Student: The target is an NAD(P)-binding domain-containing protein from Basidiomycota.

Target sequence: MASASLSIFVVGGHGKVALHFTRLAAARGHKVFSLIRQPEHASDLPTGSSPDAVQPVIASLEQSSVSDLASLFTKYSSNVILFSAGAGGKGGVERTKAVDEQGAIKVFDAIEQSGIAKTQDFRRFLLVSAIDVRDKTKPPPSWYQKADLERSEKTRSAIGAYMDAKYAADKNLSGRSTFPWFVLRPGGLLDEPATGKVALGVHQSLVHSIPREDVAATLLEIAQLPKGQADGLMLDLLAGDKDIPTSVKEAVERGRTDFER

Starting minibinder sequence: GELTVDELLLEAFDLFMEVYQEVKSRNENGGVSEERKERWKELIEEAQNFAIEVYDFAPGGEDGGTEEEAREMIEDFMEFVRDIREEVR

Folding the sequences together gives this model.
Amino acid sequence: MASASLSIFVVGGHGKVALHFTRLAAARGHKVFSLIRQPEHASDLPTGSSPDAVQPVIASLEQSSVSDLASLFTKYSSNVILFSAGAGGKGGVERTKAVDEQGAIKVFDAIEQSGIAKTQDFRRFLLVSAIDVRDKTKPPPSWYQKADLERSEKTRSAIGAYMDAKYAADKNLSGRSTFPWFVLRPGGLLDEPATGKVALGVHQSLVHSIPREDVAATLLEIAQLPKGQADGLMLDLLAGDKDIPTSVKEAVERGRTDFER
Amino acid sequence: GELTVDELLLEAFDLFMEVYQEVKSRNENGGVSEERKERWKELIEEAQNFAIEVYDFAPGGEDGGTEEEAREMIEDFMEFVRDIREEVR
């Protein structure tokens, strides 16, 4: 163990990516405080090497106030806050707005209100968004090829409102300078074995997918970066040919980001 | 071979896009009552809400089911979309 143990607060702790993240983080010796809505879901949380490595925090993101969330971040002395919450296909457009857009913005406000980002040990906030989340009033990105355009139109015809909610959260976060943040935009998620190899960057094709465990491993690699790295980046994540630690290091060193999509 | 969940979802979205365009074309070509246009609009909106519910690839989804449950939801969505197509034809 080459670095200090982190205190990681996970919003949306029962989601599939979040469960993988929590298992991997606990295996690395970090403490994870997992926000879950339903108490019965606590038994699904992975365990670590000590009995307090993974701790459920029972609360509703939708019903919690900004002050409630802010208090949790300071209570657990969070070094990293991960937002991996989503409606999960439940409740349609209204639930997606309440969770993916408004819930995320509530967390941004709570980070600011808590003052946690002013502490020496706070490293970053991580937001899980999605690939092809963009301003629908603008033409598609210029690097999209025919297959990308077809996939984008197809997906947006069915779930455009979901994409709009994600975009609203990304746009709101992009205007904040009071705390360090990073946005990960995964491609289509798979329940397939992790490969440990990804493509992380900007201007990527939409036609590739990625195992959920590889998303989680990438999030953990970014979470563990020294303070001051990866600030203000929004990057696409897909299956690829390069190992995760190398992919993260190179993407951070390039420092390219693409929100104006 | 058997389609992955991702591939099946893309097929479902293909079907939805086809039906969406058929409804749009029927609405634009005239001969459809305002009552039927309103009903079709409601069905399309319900299908879009259903599509969001079956889209369990979203990071952080709290109720992600088994692969078999996901397939079942996608197939139910496709059936709903086919019912719309039948109604507009």

All structures and binding outcomes here are computed predictions, not laboratory measurements.

Does L10I reduce the binder's affinity for the target?

Tutor: No, predicted affinity seems steady. Leu10, in the binder's first helix, rests against target Arg151, whereas Ile10 only grazes target Lys154. Binder Asp14 loses its packing against that lysine, but binder Asp6 gains a hydrogen bond to the target's Asp191 backbone, and binder Tyr20 meets target Ser157. These shifts may cancel out. The starting design remains the reference, the best so far.

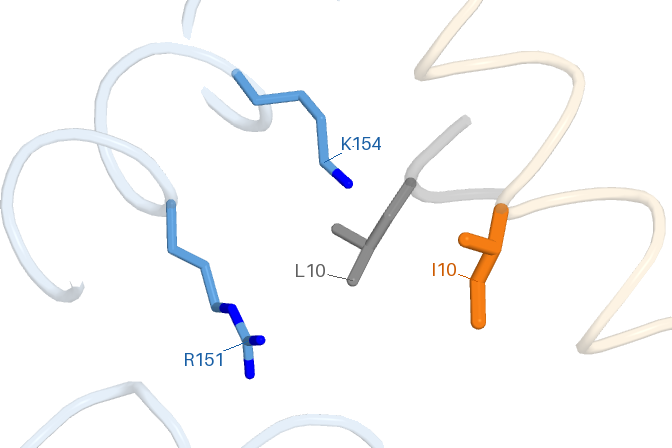
L10I beside target Arg151 and Lys154, with the old side chain gray, the new one orange and target residues blue. The close-ups each come from a single predicted structure, whose polar contacts are dashed; some don't hold up in repeat predictions, and the text doesn't count them.

Student: I'd welcome your opinion on whether I52K pushes affinity up or down.

Tutor: Down, by the prediction. Ile52, in the binder's second helix, nestles among target Gly92, Val93, Ile159 and Tyr162. The lysine design cannot be placed reliably on the target, so its contacts are unknown. A charged side chain probably suits this largely nonpolar patch poorly. The reference keeps Ile52.

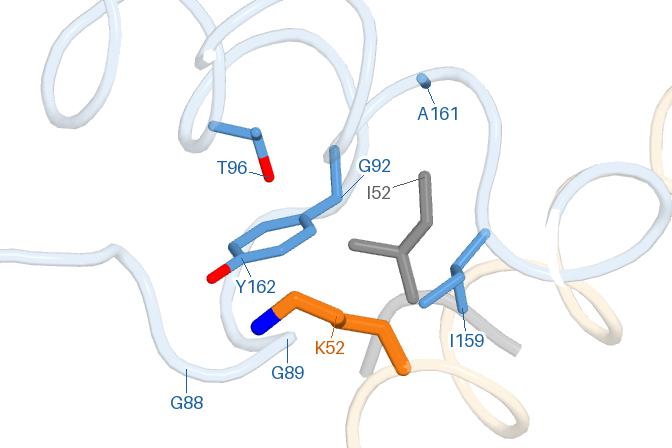
I52K with surrounding target residues, including Gly92, Ile159 and Tyr162.

Student: True or false: F57L would cost the binder some of its binding.

Tutor: False; binding is predicted to hold. Phe57, in the binder's second helix, only brushes target Arg212, and Leu57 finds no lasting partner. Binder Ile52 loses contact with target Val93, and binder Glu62 loses its backbone hydrogen bond to target His14, apparently at little cost. The reference stays.

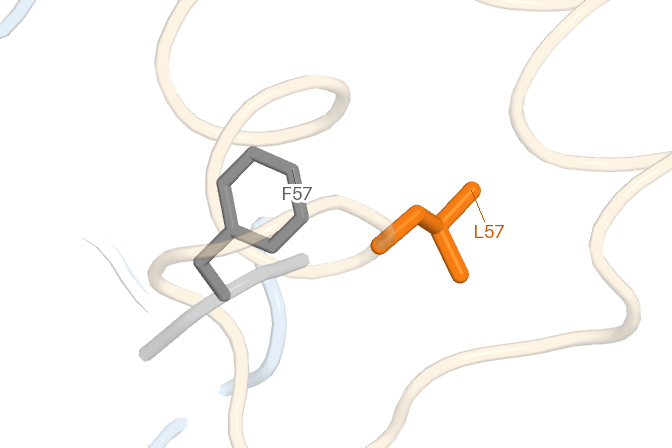
F57L with the old binder overlaid on the new pose and no target residue near enough to draw.

Student: Does D63N weaken binding?

Tutor: No, computed affinity is about the same. In the binder's loop, Asp63 lies at the fringe of target Arg37, Gln38, His41 and Lys90, while Asn63 skims target Gly15, Lys16 and Gly88. Neither engages firmly, which may be why removing the charge matters little. Binder Ile52 trades target Val93 for Gly89, and binder Glu62 again loses its bond to target His14. The change is not kept.

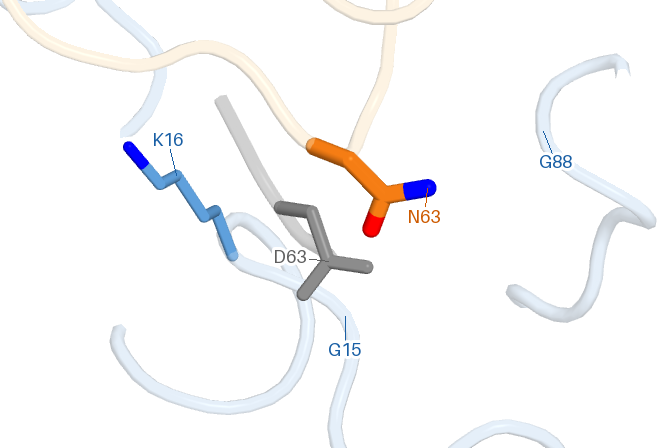
D63N near target Gly15, Lys16 and Gly88, with the old binder overlaid on the new pose.

Student: Which way does A51Y push affinity?

Tutor: Far down, according to the prediction. Ala51, in the binder's second helix, sits against target Ala158. No trustworthy pose emerges with tyrosine, so the reason is an inference: where two alanines meet, there is probably no room for a large ring. The reference keeps Ala51.

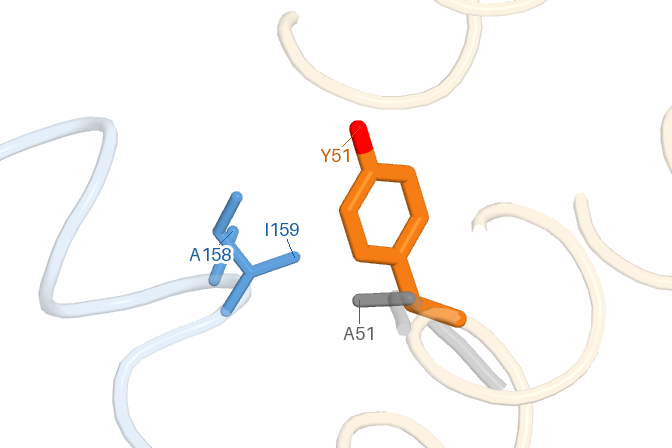
A51Y beside target Ala158 and Ile159.

Student: True or false: M17Y would cost some binding.

Tutor: False; the predicted gain is large. Met17, in the binder's first helix, leans on target Glu153 alone. Tyr17 hydrogen-bonds to that glutamate and lies across target Glu153, Lys154 and Ser157. Tyrosine likely suits this polar helix face because it offers both a broad ring for packing and a hydroxyl for bonding.

Elsewhere, binder Tyr20 meets target Ser157, and binder Asp6 gains a salt bridge with target Arg212 and a hydrogen bond to the target's Asp191 backbone. Binder Phe13 loses contact with target Lys154. This design becomes the reference.

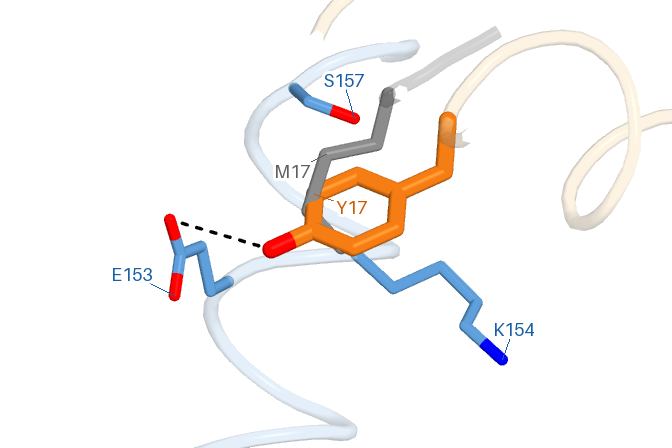
M17Y beside target Glu153, Lys154 and Ser157.

Student: Do D6L and D56N together reduce affinity?

Tutor: No, predicted affinity increases. Despite its polar bonds, Asp6 in the binder's first helix holds a negative charge close to target Asp191. Leu6 gives up those bonds and settles against target Gly188 and Leu190. In the binder's second helix, Asp56 likewise sits near an acid, target Asp100. Neutral Asn56 keeps the hydrogen bond to target Thr96 and the contact with Gly88, and also reaches target Tyr162.

Binder Leu10 and Asp14 gain packing and a salt bridge, respectively, with target Arg151, and binder Phe13 meets target Thr155, while binder Glu62 leaves target Gly12. Relief of charge repulsion is a plausible reason for the gain, but neither change can be credited alone. Both enter the reference.

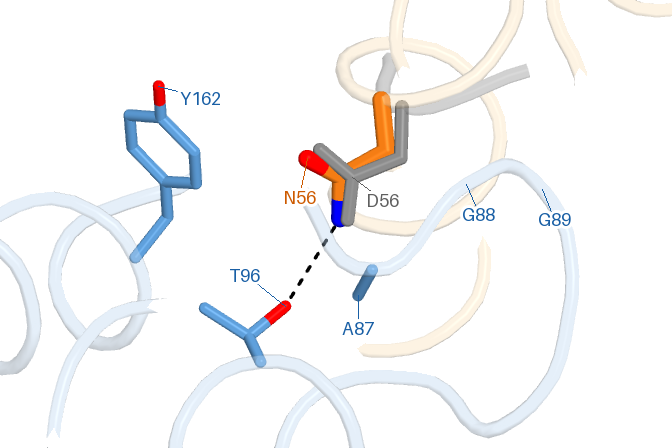
D56N among target Ala87, Gly88, Gly89, Thr96 and Tyr162.

Student: In your view, does P59Q move affinity up or down?

Tutor: Up, in the prediction. At the end of the binder's second helix, Pro59 and Gln59 both make a backbone hydrogen bond to target Arg212. Binder Met73 loses its packing against target Gly89, and binder Glu67 comes near the like charge of target Asp191. These contacts do not explain the gain. Replacing proline may ease the helix end, but that is conjecture. Gln59 joins the reference.

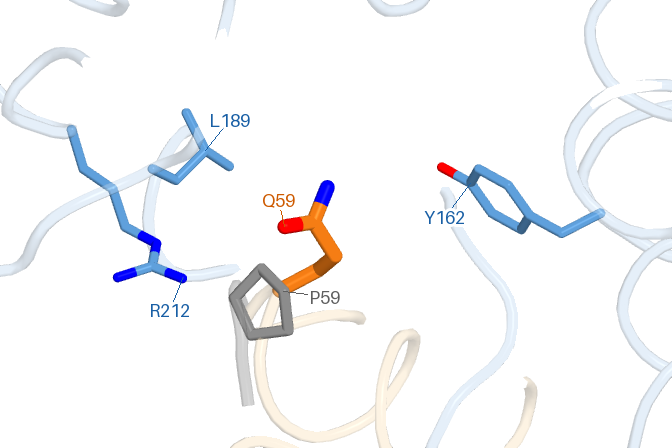
P59Q with target Tyr162, Leu189 and Arg212.

Student: True or false: D63E with G65A would sacrifice some binding.

Tutor: False; modelled binding is retained. Both changes lie in the binder's loop. In this reference, Asp63 forms a salt bridge with target Arg37. Glu63 instead lies against target His14, Leu19 and Asp44, bonding backbone to backbone with the histidine. Binder Gly65 hardly reaches target Lys16, whereas Ala65 hydrogen-bonds to it through the backbone.

Binder Gln59 gains a bond to the target's Leu189 backbone, but binder Gly60 loses its bond to target Lys16, and binder Glu62 its salt bridge with target Arg37. The loop seems to exchange comparable contacts, and neither change is kept.

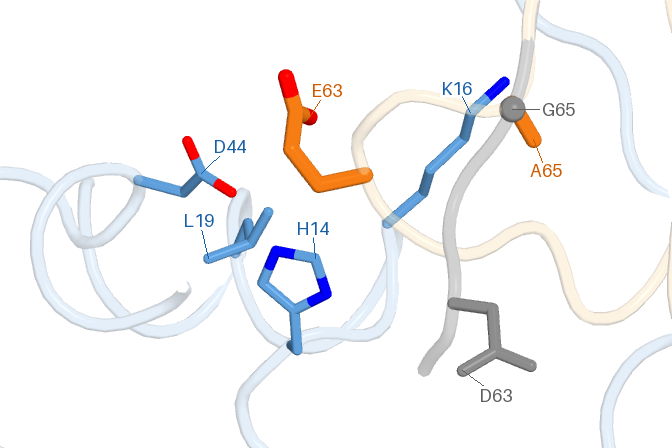
D63E and G65A near target His14, Lys16, Leu19 and Asp44, with the old binder overlaid on the new pose.

Student: Does E67D lower affinity?

Tutor: No, it is expected to stay level. Glu67, in the binder's third helix, sits near negatively charged target Asp191. The shorter Asp67 adds a salt bridge with target Lys16 but remains close to that acid. The new pairing brings no clear benefit, so the reference stands.

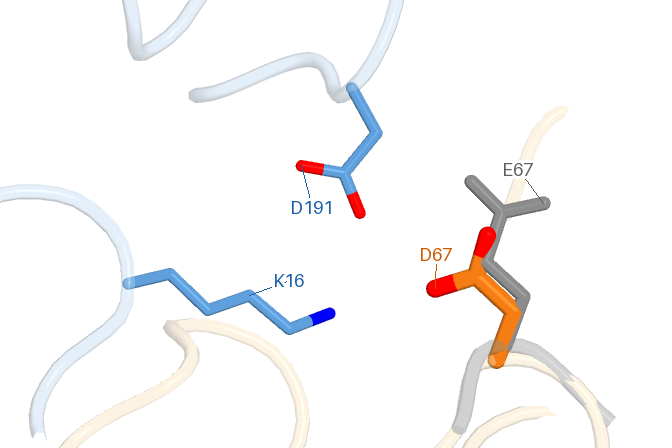
E67D beside target Lys16 and Asp191.

Student: What about E67N: up or down?

Tutor: Neither direction, the prediction suggests. Binder Asn67 removes the like-charge pairing and hydrogen-bonds to target Lys16 and Asp191, while binder Glu62 loses its salt bridge with target Arg37. The effects may offset each other, or this position may simply contribute little. The reference keeps Glu67.

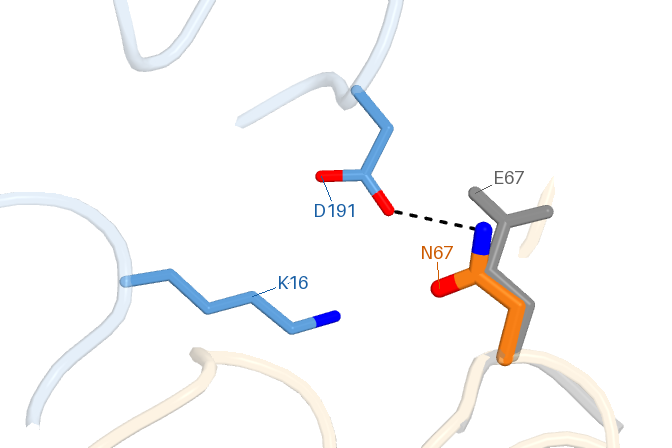
E67N beside target Lys16 and Asp191.

Student: True or false: D14Q would loosen the binder's hold.

Tutor: False; predicted binding is maintained. Asp14, in the binder's first helix, forms a salt bridge with target Arg151. Gln14 instead rests on target Lys154 and hydrogen-bonds to it, while binder Tyr17 loses contact with target Ser157. One polar interaction appears to substitute for another, and the reference is unchanged.

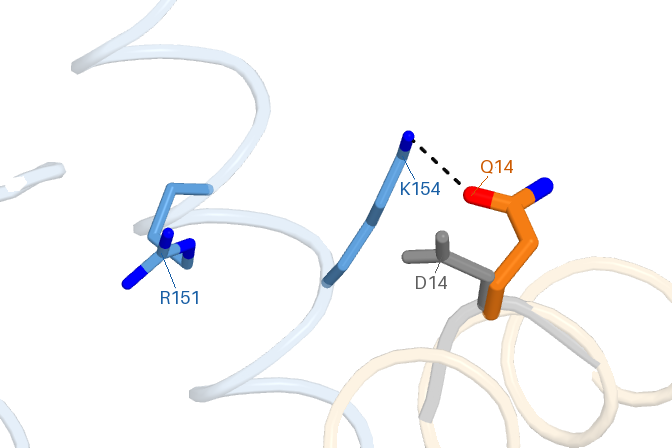
D14Q beside target Arg151 and Lys154.

Student: Does E62K reduce affinity?

Tutor: No, computed affinity seems steady. In the binder's loop, Glu62 makes salt bridges with target Arg37 and Arg95 and a backbone hydrogen bond to target His14. Lys62 only skirts target His14, Gly15, Lys16 and Gly88. Binder Gly60 and Asp63 lose their respective links to target Lys16 and Arg37, while binder Gln59 gains one to the target's Leu189 backbone. The contacts do not explain why these losses cost so little. The reference keeps Glu62.

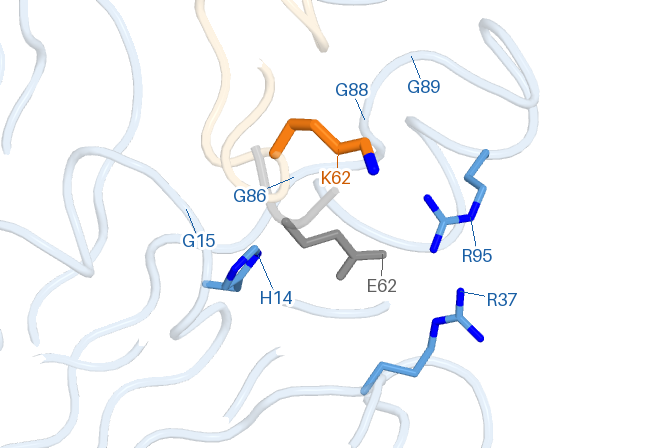
E62K with nearby target residues, including His14, Arg37, Gly88 and Arg95.

Student: Would you say E67K with M73Y pushes affinity up or down?

Tutor: Neither, going by the prediction. In the binder's third helix, Lys67 lies against target Asp191, replacing the like-charge pairing of Glu67. Binder Tyr73, like Met73, makes only glancing contact with target Gly89. Acidic, neutral and basic residues all fare similarly at binder position 67, suggesting that its charge matters little. Neither change is kept.

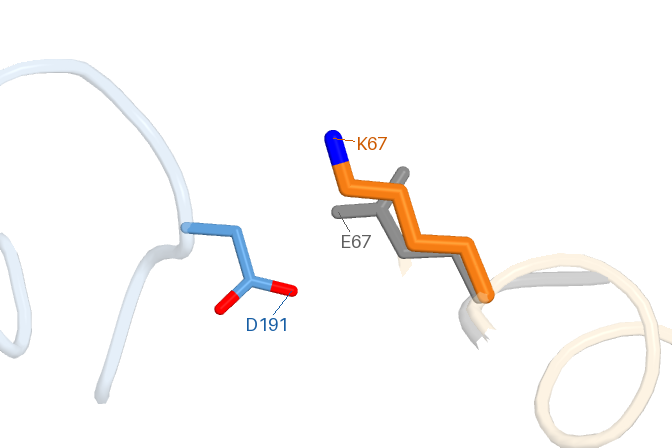
E67K beside target Asp191.

Student: Which design comes out best overall?

Tutor: The one carrying D6L, M17Y, D56N and P59Q. It is predicted to bind far better than the start, and its interface is modelled with confidence.

Its sequence is: GELTVLELLLEAFDLFYEVYQEVKSRNENGGVSEERKERWKELIEEAQNFAIEVYNFAQGGEDGGTEEEAREMIEDFMEFVRDIREEVR

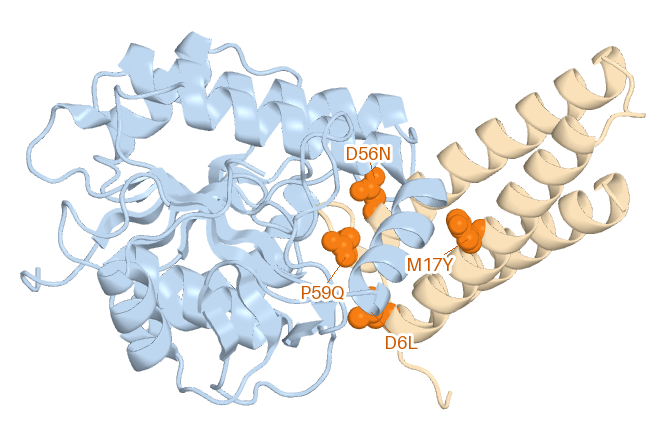
The whole final complex, with the target pale blue, the binder pale orange and the side chains from D6L, M17Y, D56N and P59Q as orange spheres.

Student: What does this target want from a binder?

Tutor: The predictions favor close packing along the target's helical stretch from Arg151 to Tyr162. The clearest preferences in the binder are tyrosine at 17 for packing and hydrogen bonding, a small residue such as alanine at 51, and a nonpolar one such as isoleucine at 52. Binder Phe13, Phe16 and Tyr55 also cover this surface, though no design tests them.

The predictions also favor binder Leu6 against target Gly188 and Leu190 together with a neutral Asn56 bonding to target Thr96, and glutamine over proline at binder position 59. They argue against bulk at 51, lysine at 52, and keeping aspartate at both 6 and 56, beside the target's own acids. The changes tried in the binder's loop and third helix leave predicted affinity about level, so an extra salt bridge or hydrogen bond there should not be taken as a gain in itself.